# Fitting a nanobody to a CdiI immunity protein

This site posed a mixed chemical problem: hydrophobic side chains that are favorable to bury lay among amides and carboxylates that need water or a polar partner. The target, an alphaproteobacterial CdiI immunity protein domain-containing protein, presented these groups on helices beside an N-terminal strand. No experimental measurements were involved; all structures and outcomes were computational predictions.

Target sequence: MKLYRDEHNDPRAEAEGDLAILAAYLESDVQEDKEAAIELLQFLERKHGERIGNAYSITFDDKYVSIEPLHDAEGVQKIGRNIFFQAVEAWIVFISD

Starting nanobody (VHH): QVQLVESGGGLVQAGGSLRLSCAASGITISGYQMGWYRQAPGKERELVAGINSQVDIDYYADSVKGRFTISRDNAKNTVYLQMNSLKPEDTAVYYCAAKRFLILNAEYWGQGTQVTVSS

Predicted complex (target, then binder):
């Protein structure tokens, strides 16, 4: 996953494979909202929670983070909890500067 | 006791290269978001590059993208910054940082290493 700012200085994430939906989630539903990103880590720690954003619904359980496109429930993908934690931490560092 | 020790700074001609090292002790770098920051006189400290070794995540400031490469060696507990095609605008003190959020919220900084790029 590569984090960068586009020509409008908006934060973006580029990833392939299993990380593609997580990259899309970060740039569409988290963006510059550091408080939202911290809240996601709190839900992850609690192994429970749901947030409905601009383009996705995200849910947390004891094994996975599930990211579901709002208009395509069959597009839901499960992300490992440690992978999600590392990516959101990196995003928080990136957008804080 | 946590220590981050930067080395590899110095004086270099524009167009030249330097490799910075950040040797960590008291922490295992794989547990942290590792990064290089820089501060020029009279300016705020800015992120240069960041890396996460558990997942393939890295990022760069636009001003250094394509010229600088961050890397790590977990066996040596060390993070590197390869700086190529150096410009006078890259002149700054370069700091290594280790950051972690939530329950184990922690932020550690090195003492910095001076990089001076002459025209």
């Amino acid at each position: 996953m590569k984090l960068y700012r586009d020509e409008h200085n908006d934060p973006r994430a580029e990833a392939e494979g299993d990380l593609a939906i997580l990259a899309a989630y970060l740039e569409s539903d988290v963006q510059e909202d550091k408080e939202a990103a911290i809240e996601l880590l709190q839900f992850l720690e609690r192994k429970h929670g749901e947030r409905i954003g601009n383009a996705y619904s995200i849910t947390f359980d004891d094994k996975y983070v599930s990211i579901e496109p709002l208009h395509d429930a069959e597009g839901v993908q499960k992300i490992g909890r440690n992978i999600f934690f590392q990516a959101v931490e990196a995003w928080i560092v990136f957008i804080s500067d | 006791q946590v220590q981050l020790v930067e080395s590899g700074g110095g004086l270099v001609q524009a167009g030249g290269s330097l490799r910075l090292s950040c040797a960590a002790s008291g922490i295992t770098i794989s547990g942290y978001q590792m990064g290089w920051y820089r501060q020029a006189p009279g300016k705020e400290r800015e992120l240069v590059a960041g890396i996460n070794s558990q997942v393939d995540i890295d990022y760069y400031a636009d001003s250094v993208k394509g010229r600088f490469t961050i890397s790590r060696d977990n066996a040596k507990n060390t993070v590197y910054l390869q700086m190529n095609s150096l410009k006078p605008e890259d002149t700054a003190v370069y700091y290594c940082a280790a950051k972690r959020f939530l329950i184990l919220n922690a932020e550690y900084w090195g003492q910095g290493t001076q990089v001076t790029v002459s025209s």

Numbering is sequential along each chain, not by an antibody scheme. All edits were to the binder.

## Ser53Pro, Lys99Leu and Ile103Arg

Ser53 in CDR2 had no steady target contact. In CDR3, Lys99 grazed the target's Val93 and Ile103 lay against its Glu45. Relative to the starting design, these edits made the predicted interaction far weaker, and they were dropped. The variant had no reliable placement on the target, so no contact or single edit could be blamed.

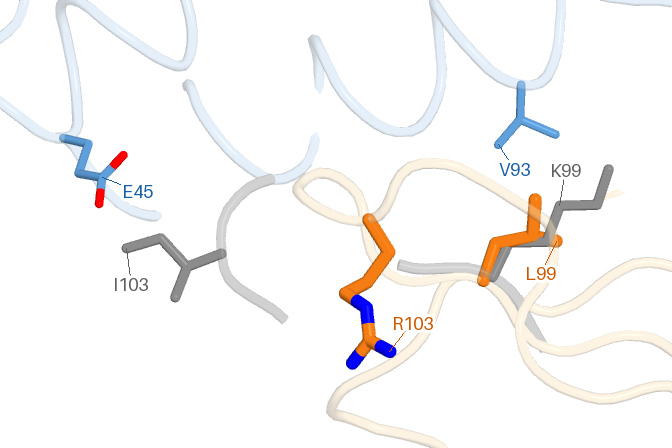
Ile103Arg and Lys99Leu overlaid on the earlier pose near target Glu45 and Val93, with old side chains gray, new ones orange and target residues blue. The close-ups each come from a single predicted structure, whose polar contacts are dashed; the text follows the consensus of the predictions, so the two can differ.

## Tyr59Ile

Tyr59 in CDR2 covered the target's Leu3, Val93 and Phe94. With isoleucine there, the target was predicted to find an essentially unchanged partner, and tyrosine stayed. Ile59 kept Leu3 and Phe94 but lost Val93, while binder Tyr37 and Lys99 gained polar contacts with target Asp97, possibly compensating.

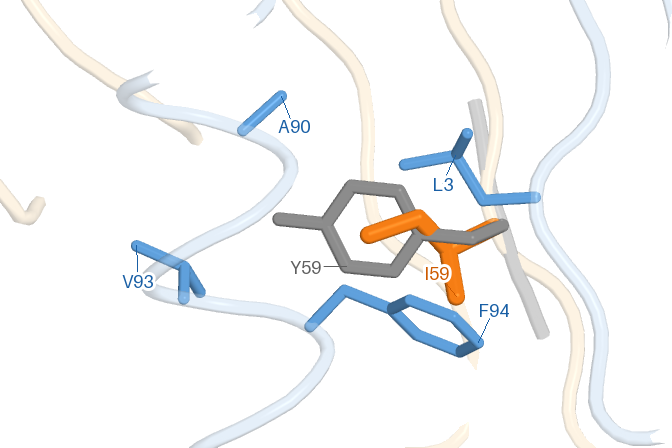
Tyr59Ile with target Leu3, Ala90, Val93 and Phe94.

## Asn52Ala, Gln54Glu and Phe101Ile

In CDR2, Asn52 hydrogen-bonded to target Gln86 and Gln54 to target Asn82. Phe101 in CDR3 rested on the target's Glu89, Ile92 and Val93. Once these edits were introduced, predicted binding became far tighter, making this the running best.

Ala52 only brushed Gln86, which now hydrogen-bonded to binder Ser53, Glu54 and the Val55 backbone. Glu54 kept the Asn82 bond, and Ile101 added target Leu41 to its predecessor's contacts. A smaller residue 52 may have let the loop settle around Gln86, although no edit was isolated.

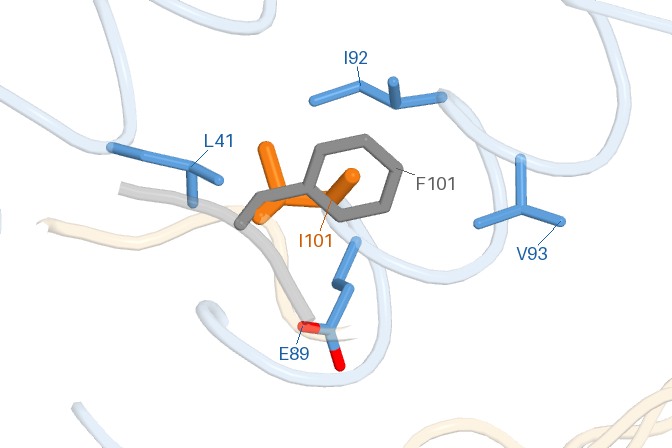
Phe101Ile with target Leu41, Glu89, Ile92 and Val93.

## Ile103Val

Ile103 lay against target Glu45. With valine in place, the binder was expected to bind about equally well, and the edit was not kept. The shorter side chain scarcely reached Glu45, suggesting that this contact contributed little.

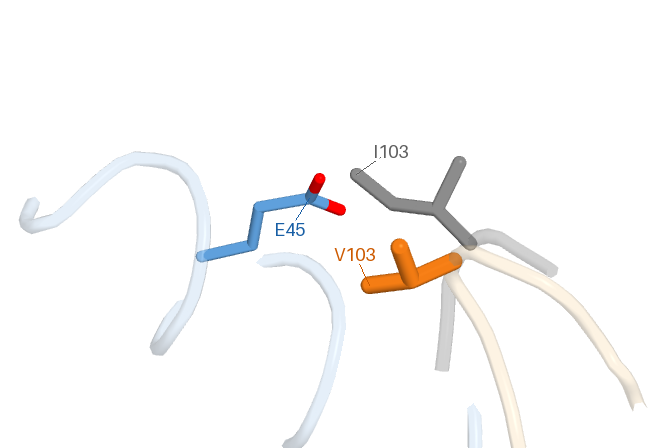
Ile103Val with target Glu45.

## Ile57Phe

Ile57 in CDR2 nestled among the target's Met1, Leu3 and Ala87. Against the running best, phenylalanine was predicted to be far worse and was dropped. No dependable bound arrangement emerged; a rigid ring may have been too bulky where the target's strand met its helix.

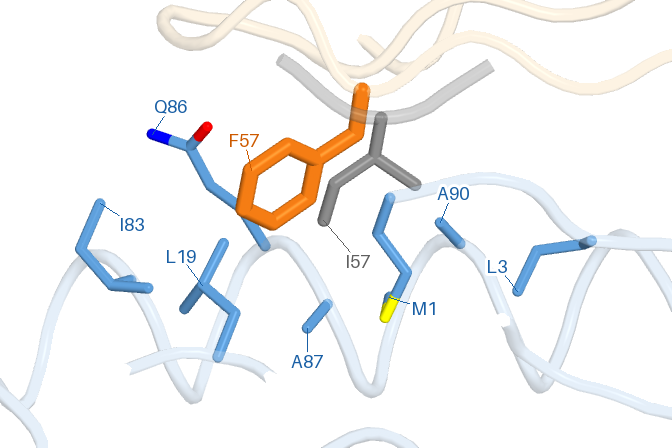
Ile57Phe with target Met1, Leu3, Ala87 and their neighbors.

## Ile103Arg

This edit again replaced the isoleucine touching target Glu45. Relative to the running best, it left the predicted interaction neither stronger nor weaker, so Ile103 remained. Despite the complementary charges, Arg103 made no lasting target contact, perhaps because it stayed solvated at the rim.

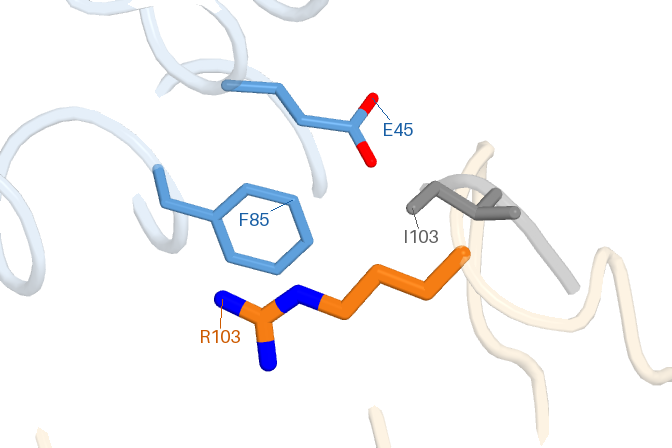
Ile103Arg with target Glu45 and Phe85.

## Ala52Leu

Ala52 made only slight contact with target Gln86. With leucine there, the modelled partnership was far looser, and alanine stayed. Leu52 reached target Ala90 and binder Arg100 gained a salt bridge to Glu89, but binder Gln33, Glu54 and Val55 lost contacts with Ala90, Asn82 and Ile83, respectively. The added bulk probably displaced its neighbors.

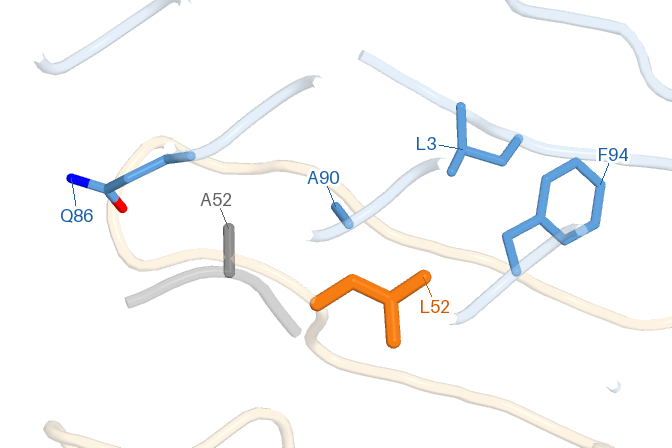
Ala52Leu with target Leu3, Gln86, Ala90 and Phe94.

## Ser53Phe, Glu54Phe and Leu102Ser

Ser53 hydrogen-bonded to target Gln86, Glu54 bonded to both Asn82 and Gln86, and Leu102 in CDR3 touched target Phe85. Once all three were replaced, the nanobody became a far weaker binder in the prediction, and the variant was discarded.

Phe53 hardly met Gln86, Phe54 leaned on Ile83 and Gln86, and Ser102 still touched Phe85. Losing side-chain hydrogen bonds to the two target amides was a plausible cost, though the edits could not be separated.

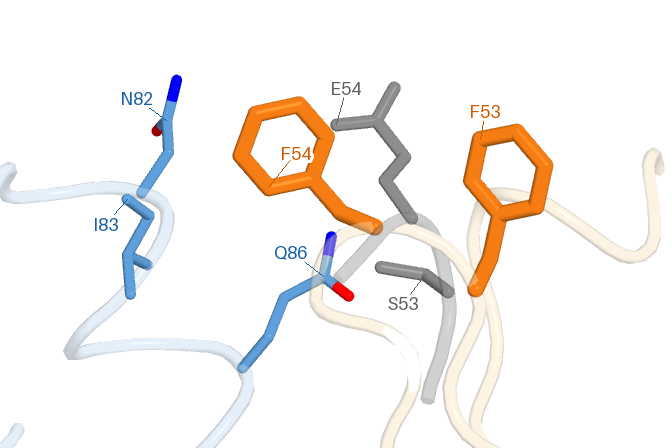
Glu54Phe and Ser53Phe with target Asn82, Ile83 and Gln86.

## Ala52Val

Valine replaced the alanine that skimmed target Gln86. With it in place, the binder was expected to bind far worse, so it was dropped. Val52 pressed against Gln86, but binder Ser53 lost its bond to that residue, and Tyr59 and Ile101 lost target Ala90 and Leu41. As with leucine, there appeared to be too little room for a branched aliphatic side chain.

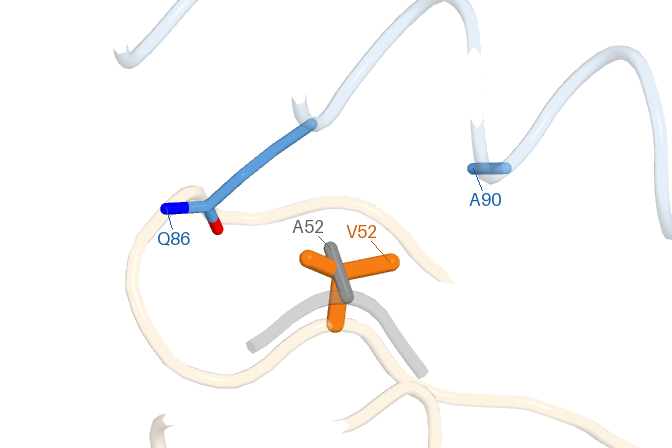
Ala52Val with target Gln86 and Ala90.

## Ser53Pro

Ser53 hydrogen-bonded to target Gln86. The comparison predicted better binding with proline, and this variant became the running best. Pro53 packed against Gln86, while Gln33 in CDR1 regained hydrogen bonds to the Gln86 backbone and to Glu89. Proline may have stiffened CDR2 in a shape suited to the helix.

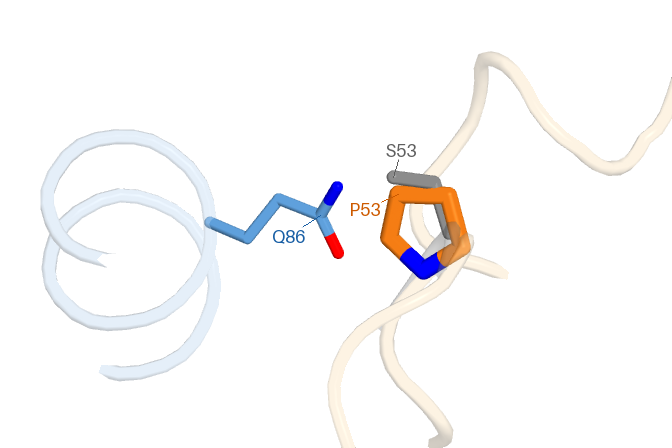
Ser53Pro with target Gln86.

## Ile101Leu

Ile101 touched the target's Leu41, Glu89 and Ile92, with a backbone hydrogen bond to Glu89. Relative to the running best, leucine left predicted binding about level and was not adopted. Leu101 lost Leu41 but kept the rest, suggesting that the exact branching mattered little.

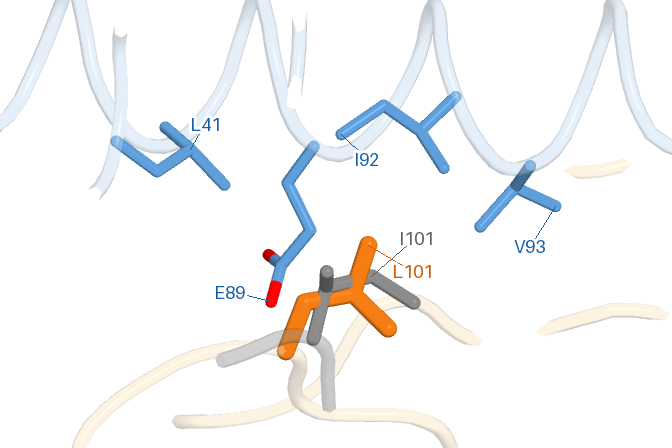
Ile101Leu with target Leu41, Glu89, Ile92 and Val93.

## Tyr59Pro and Arg100Asn

Tyr59 spanned the target's Leu3, Ala90, Val93 and Phe94. Arg100 in CDR3 lay on target Phe85 and formed a salt bridge with Glu89. With both edits, the target was predicted to find a far looser partner, and neither was kept.

The binder docked differently, with Pro59 out of steady contact and Asn100 just reaching Ala90. Lost hydrophobic cover, a backbone distorted by proline or the missing charge could each have contributed.

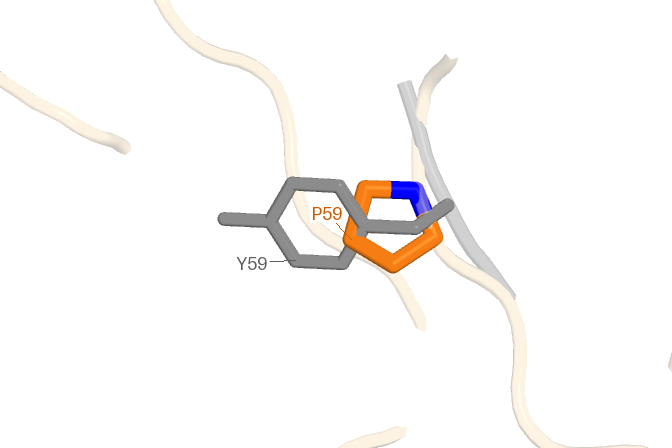
Tyr59Pro, with the old binder overlaid on the new pose and no target residue near enough to draw.

## Val55Asp, Ile57Ser and Arg100Ser

Val55 in CDR2 touched the target's Leu19, Ile83 and Gln86; Ile57 touched Met1, Leu3 and Ala87; and Arg100 met Phe85 and Glu89. Once these edits were made, computed binding was far weaker, and they were discarded.

The binder shifted to another pose, where none of the new residues held a contact. Small polar groups were probably poor substitutes on the hydrophobic patches, although the lost salt bridge may also have mattered.

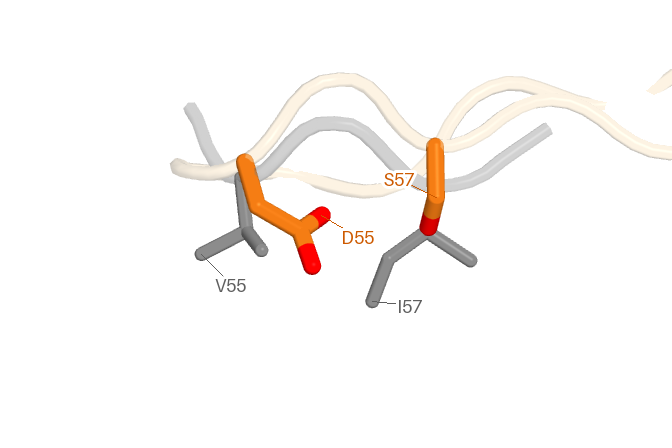
Ile57Ser and Val55Asp, with the old binder overlaid on the new pose and no target residue near enough to draw.

## Ile57Phe and Tyr59Ser

Ile57 and Tyr59 both touched target Leu3, with Ile57 also meeting Met1 and Ala87, and Tyr59 meeting Ala90, Val93 and Phe94. With this pair of edits, the binder was expected to bind far worse, and the running best stood.

Phe57 traded Leu3 for Leu19 and Gln86, while binder Val55 lost Leu19. Ser59 kept only Leu3 and Phe94. The ring apparently crowded its neighbors, and serine covered less surface.

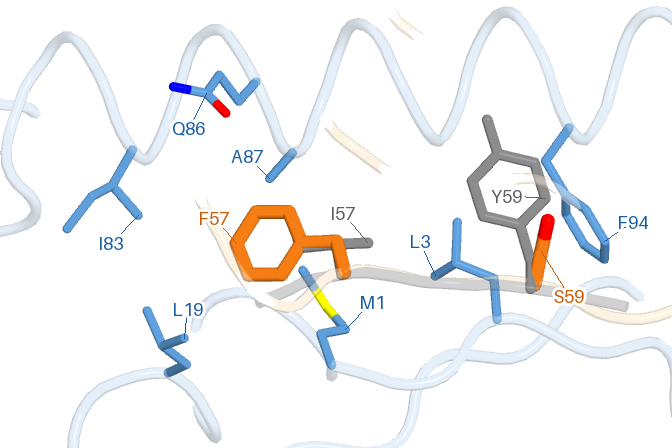
Ile57Phe and Tyr59Ser with target Met1, Leu3, Leu19, Ile83, Gln86, Ala87 and Phe94.

## Ile57Phe and Tyr59Asn

These edits replaced the same two residues flanking target Leu3. Against the running best, the prediction was far worse, and both were dropped. No trustworthy pose was found. Because Phe57 had fared poorly alone, the effect of asparagine remained unclear.

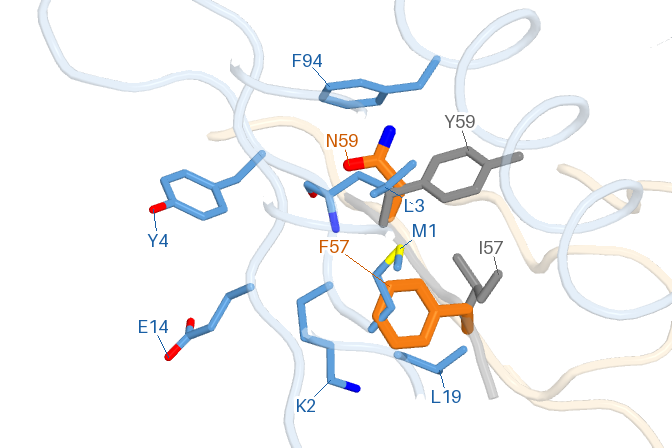
Ile57Phe and Tyr59Asn overlaid on the earlier pose near target Met1, Leu3, Leu19 and Phe94.

## Pro53Tyr

Pro53 rested against target Gln86. Relative to the running best, tyrosine made the predicted interaction neither stronger nor weaker, and proline stayed. Tyr53 kept that packing and hydrogen-bonded to target Glu89, perhaps offsetting any lost rigidity. Unlike position 52, this position evidently had room for bulk.

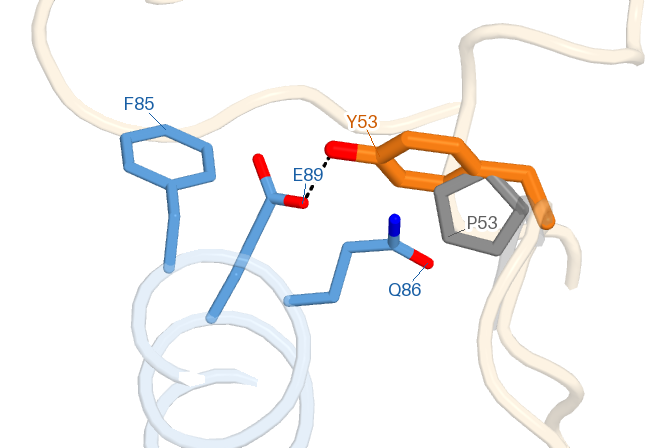
Pro53Tyr with target Phe85, Gln86 and Glu89.

## Asp56Pro and Lys99Leu

Asp56 in CDR2 made a backbone hydrogen bond with target Met1, and Lys99 lay against target Val93. With these edits, the target was predicted to find a tighter partner, and the variant became the running best.

Pro56 kept the backbone bond and added target Leu19, while Leu99 retained Val93. Binder Glu54 lost a bond to Gln86, and Ile101 lost Leu41. Replacing charges beside hydrophobic residues plausibly made burial easier, though neither edit was isolated.

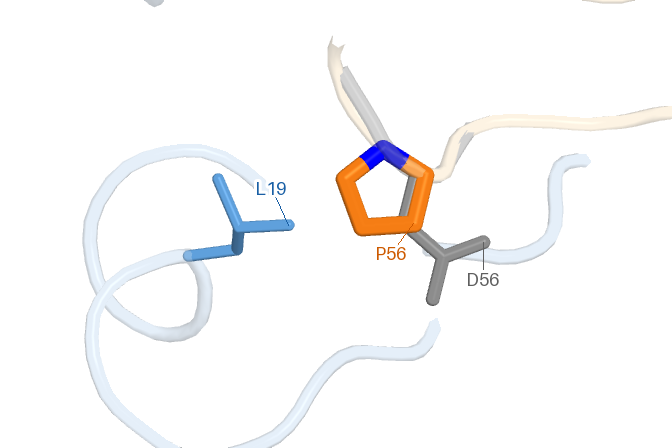
Asp56Pro with target Leu19.

## The overall best design

The best design carried Asn52Ala, Ser53Pro, Gln54Glu, Asp56Pro, Lys99Leu and Phe101Ile. It had a confidently modelled interface and was predicted to bind far better than the start. Two of these edits had appeared in the unsuccessful first variant, so a poor combination did not rule out its parts.

Final sequence: QVQLVESGGGLVQAGGSLRLSCAASGITISGYQMGWYRQAPGKERELVAGIAPEVPIDYYADSVKGRFTISRDNAKNTVYLQMNSLKPEDTAVYYCAALRILILNAEYWGQGTQVTVSS

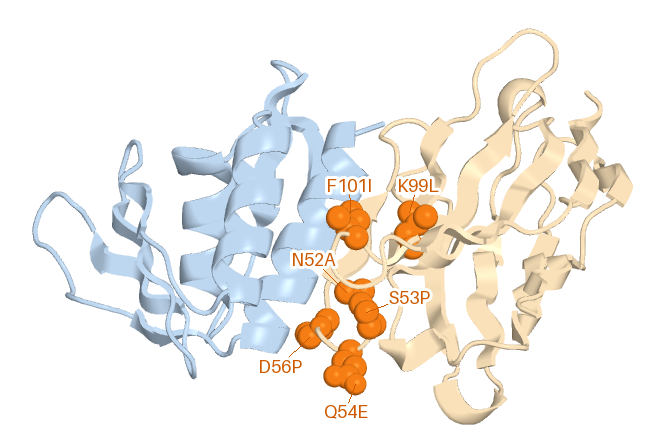
The final complex, with the target pale blue, the binder pale orange and changed side chains as orange spheres.

## What this target wants

The predictions favored an interface centered on CDR2. The backbones of binder Pro56 and Asp58 paired with the target's N-terminal strand, and Asp58 formed a salt bridge with its Lys2. Alongside, the favored residues were compact aliphatics at 55 and 57 and a sizable hydrophobe at 59, either tyrosine or isoleucine.

Against the helix bearing target Asn82, Gln86 and Glu89, the predictions favored alanine at binder position 52, proline or tyrosine at 53, and hydrogen-bonding side chains at 33 and 54. In CDR3, the best design used leucine at 99 and arginine at 100; position 101 accepted isoleucine or leucine, and 103 was permissive.

The clearest things to avoid were valine or leucine at 52 and phenylalanine at 57. Small polar residues at 55, 57, 59 or 100, proline at 59 and phenylalanine at 54 were also disfavored in the predictions, but were only tried in combinations.